Side-chain swaps in a nanobody against a peptidyl-prolyl cis-trans isomerase

The target is a peptidyl-prolyl cis-trans isomerase, with this sequence: MTDQVQKEYIKVETKYGNVFFEFFEQDAPKHVAAFKKLTKDGFYNGLVFHRVVSDFVAQTGDPTGTGTGGPGYNLKAEFNDRPHVRGALGMARAGHPDSAGSQFYFVLKDARFLDHEYTVFGQVVKGMEVVDQIVQGDKMDKVTLVTEID

The starting nanobody, numbered straight along its chain rather than by an antibody scheme, is: QVQLQESGGGLVQAGGSLRLSCAASGRTSSIYAMGWFRKAPGKEREFVAAINLNGGNTYYADSVKGRFAFSRDNAKNTVYLQMNSLKPEDTAVYYCVATTYKTNVYDVLLQYQYWGQGTQVTVSS

Structure prediction before any mutation:
């Protein structure tokens, strides 16, 4: 085996199929690192999409399923020039810019008014049609780091 | 699916007043709440005020309490923001916002799926 680090993707398994997304590691390095750590710890497995708004966002990543929970710590904002276009991954937060934790959202339809107000940390590379089927109450059955998109 | 059109912005002297209007069109019966955010150059978007259309309760940012008043005209699908005692710090583009999602958190940008194009308010000294 080589010592090179392979590019990692997130695979989200749902009852509708699999979603794969990539990270914008240079644009949101602390958010990406935190997301990878939570994923390796199994934190996201079985969490619900607690808020799904048609033609806007599908939001998840709260272990309580209420919209008020997180991982017990906050991340400082990493606002960047990646746009909130369909398929983008953003980190949810409370009113304070430095209040992101574990909650994140899939952008279902372009929402550019969020640009520079929320940290964009990735984008869907496969399975956007699966994301389109998600309704409130659906689960991320399993969330894993993978090196292959199948 | 919902369109929002602001009006009533303009240039006003400090201490003066303006009334902003926001007319909603499209699938307006699905709207749960409406509100206002503002964006000044070099600053984050800031919550100003919101109204729950089911209960009529209004919510205000601390910086505008006592100076700004929210009202609505259900017959015209229009909400108003009366802005009194205006200060240079109130200079911003004001955006009307709306959500169809039931919520009790009104000051978070991510709650609002519909945004108007904005109307400029400029308060001179």
């Amino acid at each position: 085996m080589t010592d090179q680090v392979q590019k990692e993707y997130i695979k989200v398994e749902t009852k509708y199929g699999n979603v794969f997304f990539e990270f914008f590691e240079q644009d949101a390095p602390k958010h990406v690192a935190a997301f990878k750590k939570l994923t390796k710890d199994g934190f996201y497995n079985g969490l619900v999409f607690h808020r799904v708004v048609s033609d806007f966002v599908a939001q998840t990543g709260d272990p309580t399923g209420t919209g008020t929970g997180g991982p017990g710590y906050n991340l400082k904002a990493e606002f960047n020039d990646r746009p909130h276009v369909r398929g983008a991954l953003g980190m949810a937060r409370a009113g304070h810019p430095d209040s992101a934790g574990s909650q994140f959202y899939f952008v279902l339809k372009d929402a550019r008014f969020l640009d520079h107000e929320y940290t964009v940390f990735g984008q869907v590379v496969k399975g956007m049609e699966v994301v389109d089927q998600i309704v409130q109450g659906d689960k991320m059955d399993k969330v894993t780091l993978v090196t292959e998109i199948d | 699916q919902v369109q929002l059109q602001e009006s009533g912005g303009g240039l006003v002297q400090a201490g003066g007043s303006l009334r902003l209007s926001c007319a909603a069109s499209g699938r307006t019966s699905s709207i749960y709440a409406m509100g206002w955010f503002r964006k000044a150059p070099g600053k984050e978007r800031e919550f100003v005020a919101a109204i729950n259309l089911n209960g009529g309760n209004t919510y205000y940012a601390d910086s505008v309490k006592g100076r700004f008043a929210f009202s609505r005209d259900n017959a015209k699908n229009t909400v108003y923001l009366q802005m009194n005692s205006l200060k240079p710090e109130d200079t911003a583009v004001y955006y009307c916002v709306a959500t169809t999602y039931k919520t009790n958190v009104y000051d978070v940008l991510l709650q609002y799926q519909y945004w108007g194009q904005g109307t400029q308010v400029t308060v001179s000294s």

Every structure and outcome here reflects how a prediction model sees the interface, and none comes from a laboratory measurement.

Step 1. We begin with L109F, and computed binding goes down sharply against the starting design. The binder's Leu109, in the CDR3 loop, packs against the target's Glu117 and Tyr118. With phenylalanine there, the model cannot place the nanobody with confidence. Both side chains are hydrophobic, so the likely trouble is shape: a broad, rigid ring may not fit where leucine does.

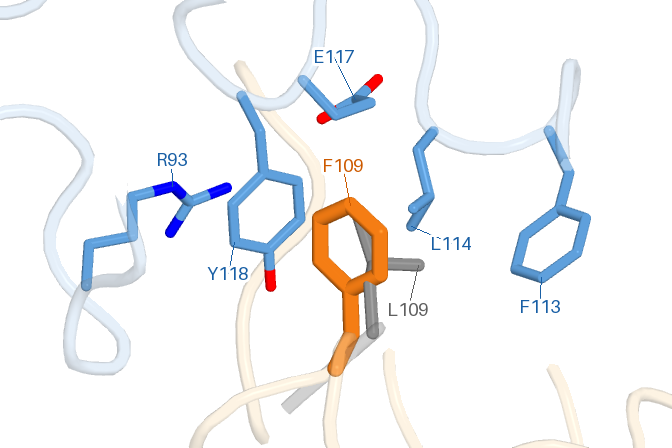
L109F near the target's Leu114, Glu117 and Tyr118, with the old side chain in gray, the new one in orange and target residues in blue. Dashes in these pictures mark polar contacts in a single prediction; the description keeps to bonds found in a majority of the models.

Step 2. Next comes Y112G, which is a far poorer predicted binder. The binder's Tyr112, also in CDR3, only grazes the target's Phe56 and Phe113, yet without it no reliable complex forms in the model. Such light contacts do not explain so large a loss. Perhaps the tyrosine supports the loop's shape, and glycine leaves it too free.

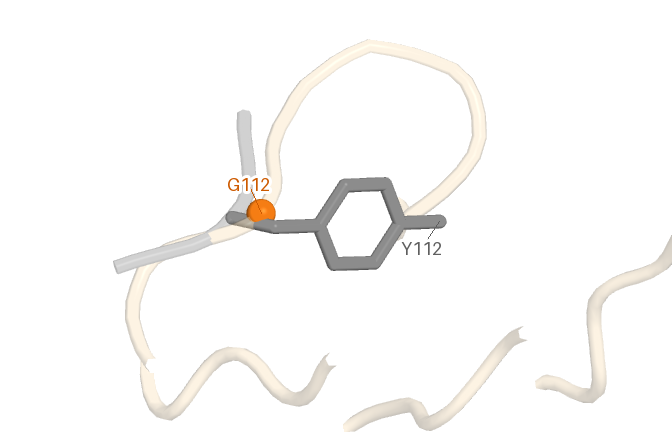
Y112G laid onto the earlier design's pose, with no target residue near enough to draw.

Step 3. With L109P, computed binding goes up, and this design becomes the running best. Proline keeps the packing against the target's Tyr118 and gives up the contact with Glu117, so the gain does not come from touching more of the target. Proline is compact and restricts the backbone. Set beside phenylalanine, it suggests that this spot prefers less bulk, though a steadier loop could also contribute.

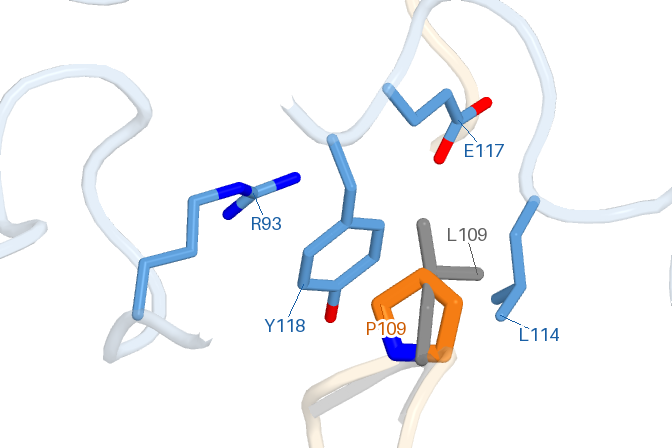
L109P with the target's Arg93, Leu114, Glu117 and Tyr118.

Step 4. Now we try V108T, and computed binding stays about level. The binder's Val108 rests on the target's Ala94, and threonine does the same. The two have nearly the same branched shape, with a hydroxyl in place of one methyl, so this small contact seems to tolerate some polarity. The running best keeps valine.

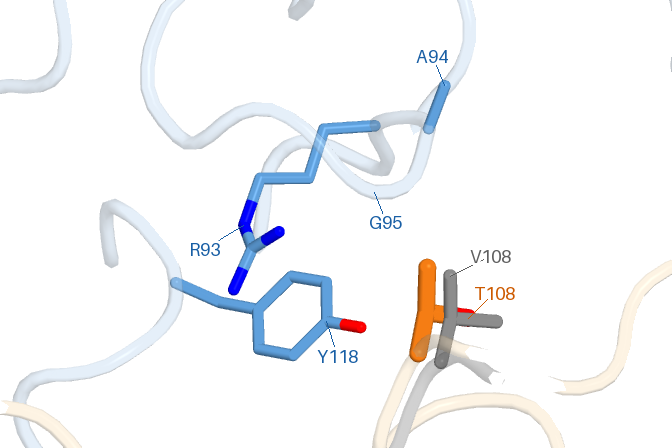
V108T beside the target's Arg93, Ala94, Gly95 and Tyr118.

Step 5. L110P + Q111G + Y112F + Q113M gives a much poorer predicted binder, with no dependable pose. Look at what this stretch of CDR3 does in the running best. Leu110 makes backbone hydrogen bonds to the target's Arg51 and Tyr118, and packs against its Phe56, Ala92, Tyr105 and Tyr118. The binder's Gln111 adds a backbone hydrogen bond to Arg51, its Tyr112 brushes the surface, and its Gln113 lies on the target's Val53 and Phe56. Proline has no backbone NH to donate and glycine loosens a chain, but with four swaps together we cannot assign the blame.

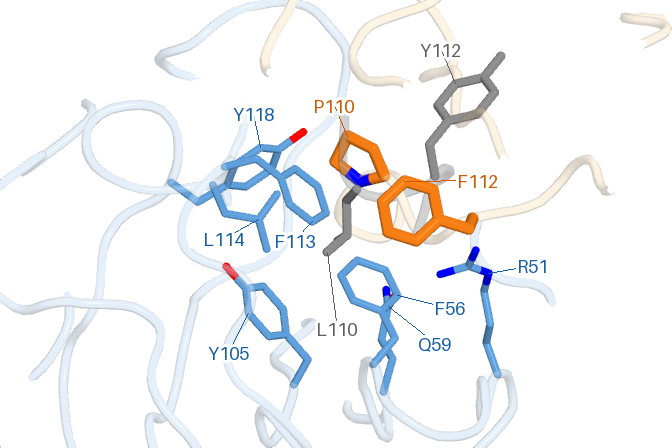
L110P and Y112F, with target residues including Arg51, Phe56, Tyr105 and Tyr118.

Step 6. D107N leaves computed binding essentially unchanged. The binder's Asp107 has no lasting contact with the target, and asparagine just brushes the target's Gly95. The negative charge at this CDR3 position appears to matter little, and the swap is not carried forward.

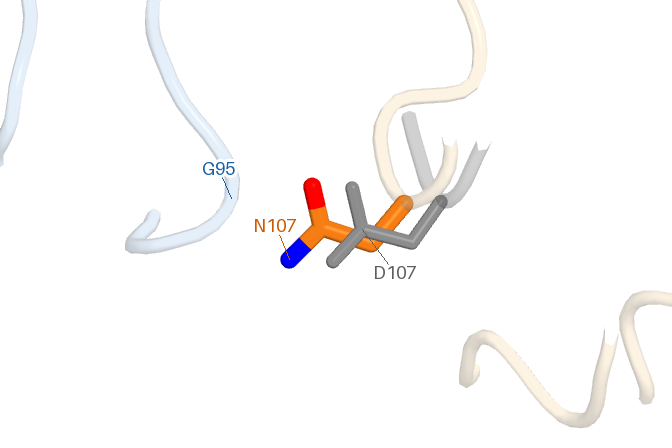
D107N near the target's Gly95.

Step 7. Here is Y112F alone, and computed binding goes down steeply. The binder's Tyr112 has only glancing contacts with the target's Arg51, Phe56 and Phe113, and phenylalanine removes nothing but its hydroxyl. Even so, the model loses its confident placement. The target contacts do not account for this. Since glycine and phenylalanine both fare badly, we might infer that the hydroxyl helps organize the nanobody itself. This swap could also have been enough to cause the loss in step 5.

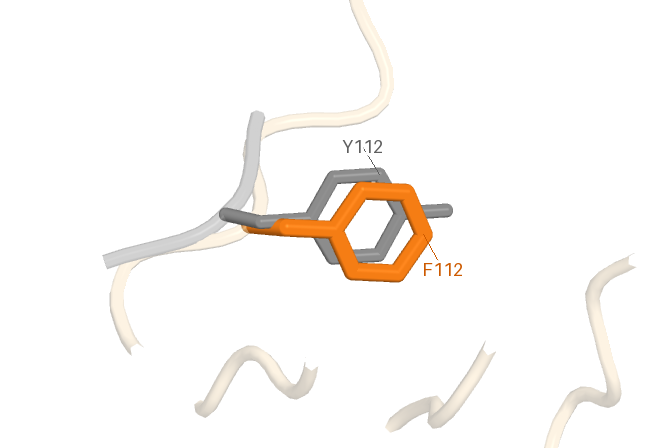
Y112F superimposed on the earlier design's pose, where no target residue lies close enough to be shown.

Step 8. The combination Y101E + P109S + L110W + Q111S is a far poorer predicted binder, and its position on the target is uncertain. In the running best, CDR3's Tyr101 packs on the target's Arg51 and Val53 and hydrogen-bonds to the backbone of its His50. Glutamate takes that ring away. Meanwhile, the binder's three residues that meet the target's Tyr118 and Arg51 all change, with a much larger side chain at 110. Any of these could contribute.

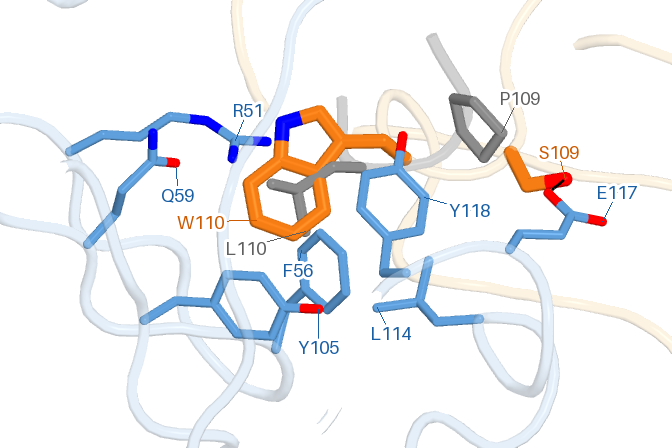
L110W and P109S among the target's Arg51, Phe56, Tyr105, Glu117 and Tyr118.

Step 9. For Y101I + P109T + L110I + Y112F, computed binding again goes down a long way, and no convincing pose remains. Isoleucine and threonine branch next to the backbone, which might disturb how the binder's positions 109 and 110 sit against the target's Tyr118, and position 101 loses its ring. But the set includes Y112F, which is damaging alone, so we learn little about the other three.

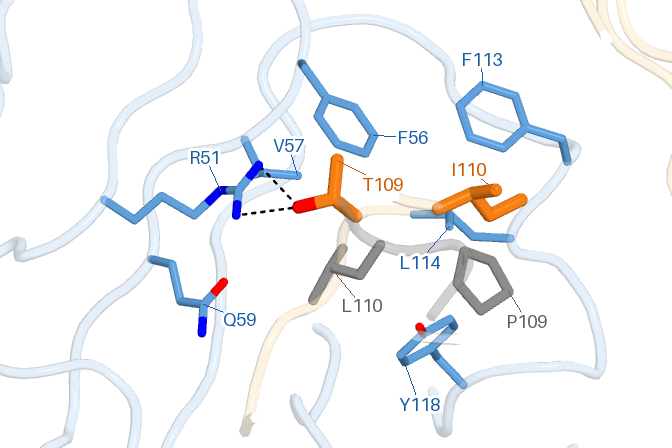
L110I and P109T, with target residues including Arg51, Phe56, Leu114 and Tyr118.

Step 10. V108K + P109L + Q111P + Q113I makes a much poorer predicted binder that the model cannot dock reliably. A long, charged lysine replaces the valine on the target's Ala94, and the binder's position 109 returns to its less favored leucine. Proline at 111 constrains a backbone that hydrogen-bonds to the target's Arg51, while isoleucine alters the side chain lying on its Val53 and Phe56. So keeping the binder's Leu110 and Tyr112 is not sufficient, though no single culprit is isolated.

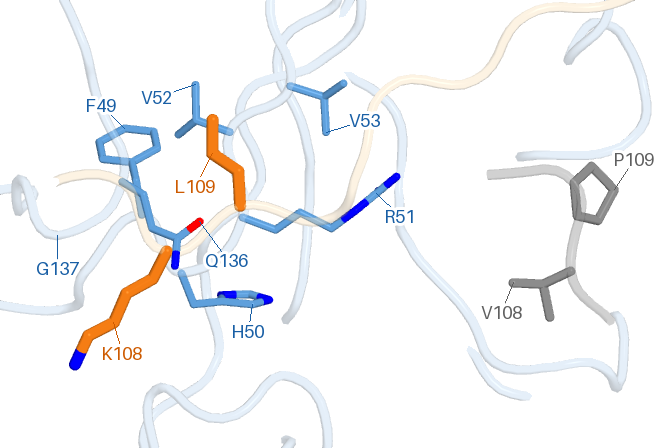
V108K and P109L laid onto the earlier design's pose, with target residues including His50, Arg51, Val53 and Gln136.

Step 11. We turn to T103G, a better predicted binder and the new running best, joining Pro109. Neither threonine nor glycine at this CDR3 position makes a steady contact with the target, so contacts offer no explanation. Glycine can adopt backbone angles that threonine cannot, which may let the loop settle more comfortably into its bound shape.

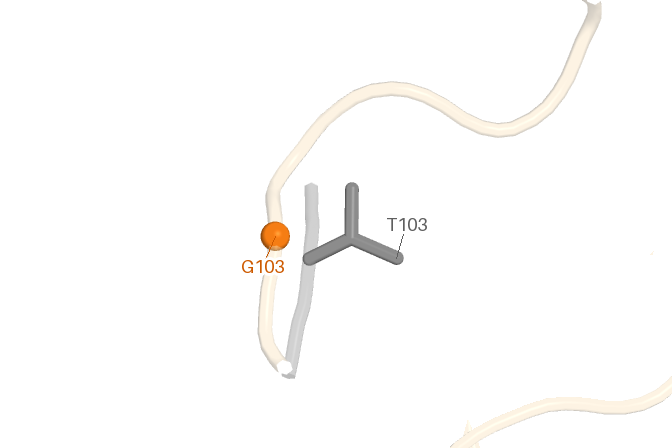
T103G, with no target residue within drawing distance.

Step 12. With Y101Q + D107L + L110K + Y112R, computed binding goes down heavily and the pose becomes unreliable. Lysine brings a positive charge to where the binder's Leu110 sits among the target's Phe56, Ala92, Tyr105 and Tyr118, close to the positive Arg51. That looks like a poor chemical match. However, the binder also loses the rings of Tyr101 and Tyr112 and gains a leucine at the non-contacting 107, so the cause stays open.

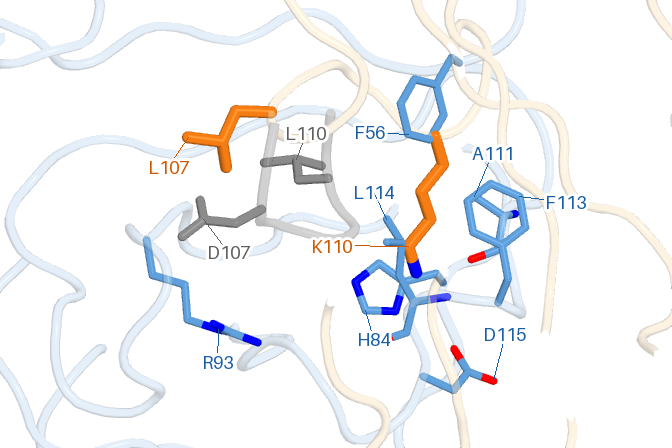
L110K and D107L superimposed on the earlier design's pose, with target residues including Phe56, Arg93, Phe113 and Leu114.

Step 13. L110W, on its own, is a far poorer predicted binder. Leucine here has the binder's richest set of contacts, combining backbone hydrogen bonds to the target's Arg51 and Tyr118 with packing in a largely aromatic pocket. With tryptophan, the model finds no trustworthy arrangement. The double ring is probably too large to fit while the backbone stays within bonding distance. Hydrophobic character alone is not enough, and this swap may well explain step 8.

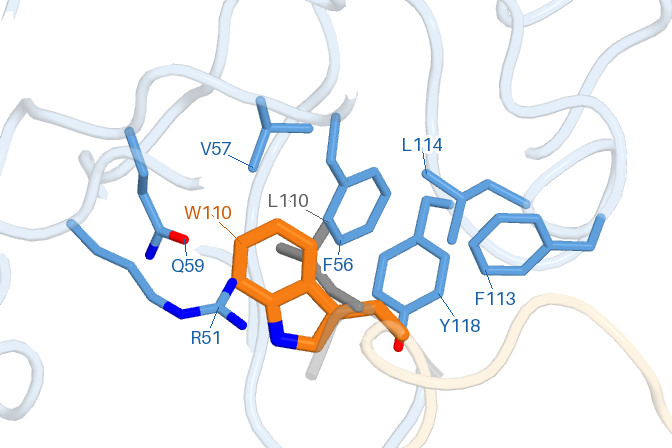
L110W with target residues including Arg51, Phe56, Gln59 and Tyr118.

Step 14. After P109I + L110S + Q111R + Q113E, computed binding goes down markedly, leaving no settled pose. Serine is probably too small and polar to replace the binder's Leu110, and isoleucine adds bulk against the target's Tyr118. Arginine at 111 puts a positive charge near the target's Arg51, and glutamate at 113 puts a negative one by its hydrophobic Val53 and Phe56. Each is a plausible cost, but they are not tested separately.

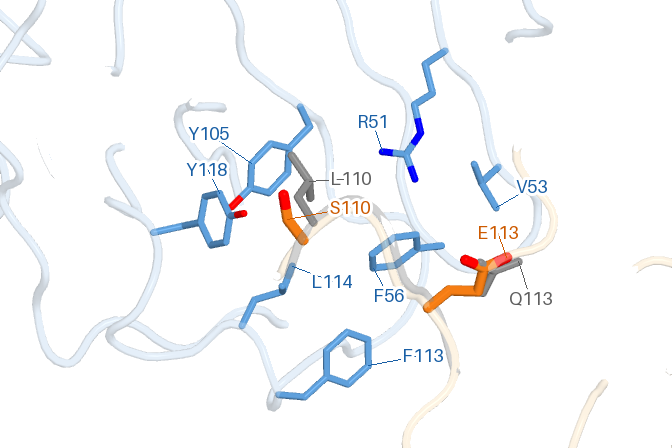
L110S and Q113E laid onto the earlier design's pose, with target residues including Arg51, Val53, Phe56 and Tyr118.

Step 15. G55S + Y106F + P109A + Q111D is a better predicted binder, and all four swaps enter the running best. The binder's position 55, in CDR2, and position 106, in CDR3, have no steady target contact before or after. Ala109 still packs on the target's Tyr118 and gains a backbone hydrogen bond to it. Alanine is small and, unlike proline, has a backbone NH available. Asp111 keeps the backbone hydrogen bond to the target's Arg51, and its negative charge may suit that neighbor, although no salt bridge is seen. The credit belongs to the set as a whole.

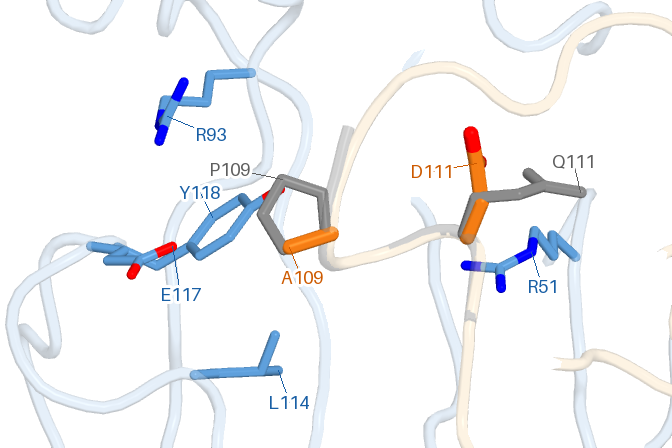
P109A and Q111D beside the target's Arg51, Leu114, Glu117 and Tyr118.

Step 16. With Y101F, computed binding holds roughly steady, and the running best keeps tyrosine. Phenylalanine packs on the target's Arg51 and Val53 just as the binder's Tyr101 does, so the ring appears to do the work here. Compare the binder's position 112, where the same chemical change is very costly.

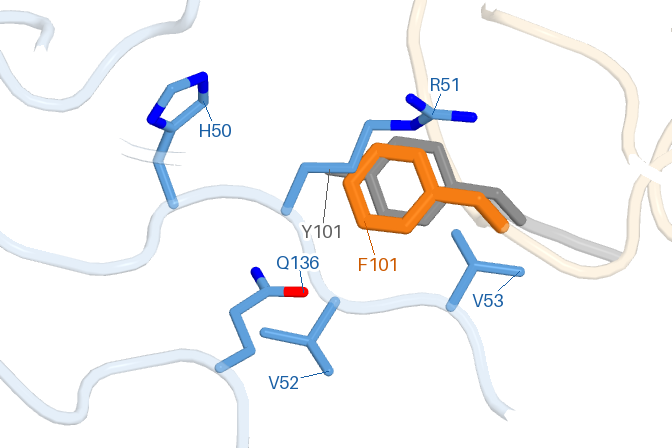
Y101F near the target's His50, Arg51, Val53 and Gln136.

The best design overall is the one from step 15, carrying G55S + T103G + Y106F + L109A + Q111D relative to the start. It is a far better predicted binder than the starting nanobody, and its interface is modelled with confidence. Its sequence is: QVQLQESGGGLVQAGGSLRLSCAASGRTSSIYAMGWFRKAPGKEREFVAAINLNSGNTYYADSVKGRFAFSRDNAKNTVYLQMNSLKPEDTAVYYCVATTYKGNVFDVALDYQYWGQGTQVTVSS

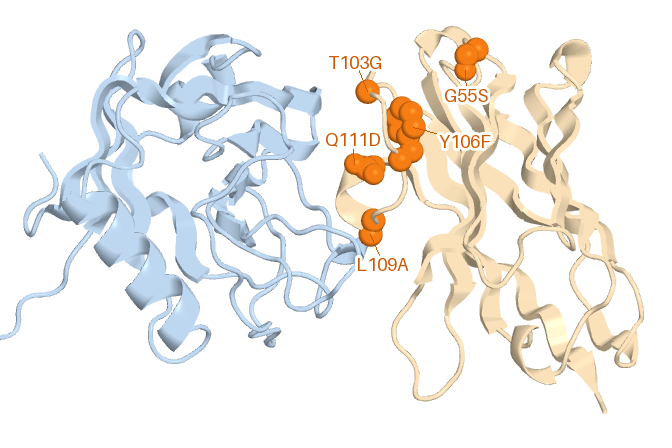
The whole final complex, with the target in pale blue, the binder in pale orange and the side chains that differ from the start as orange spheres.

So what does this target want? The predictions favor a CDR3 whose backbone at positions 109 to 111 hydrogen-bonds to the target's Tyr118 and Arg51. At its center they favor leucine at 110, packed on the target's Ala92, Tyr105 and Tyr118. Beside it, the binder does best with a compact residue at 109, alanine or proline, and accommodates aspartate or glutamine at 111.

Around that core, the predicted interface takes an aromatic ring at 101 against the target's Arg51 and Val53, valine or threonine at 108 against its Ala94, and glutamine at 113 against its Phe56. The framework contributes too, through residues that are never varied. The binder's Trp115 packs on the target's Phe113, and its Arg45 hydrogen-bonds to that residue's backbone and forms a salt bridge with the target's Glu117.

The predictions also favor glycine at the binder's position 103 and tyrosine at 112, although neither makes substantial contact. They argue against large rings at 109 or 110 and against removing the hydroxyl of Tyr112. Every variant that replaces Leu110 is a far poorer predicted binder, though only tryptophan is tested alone.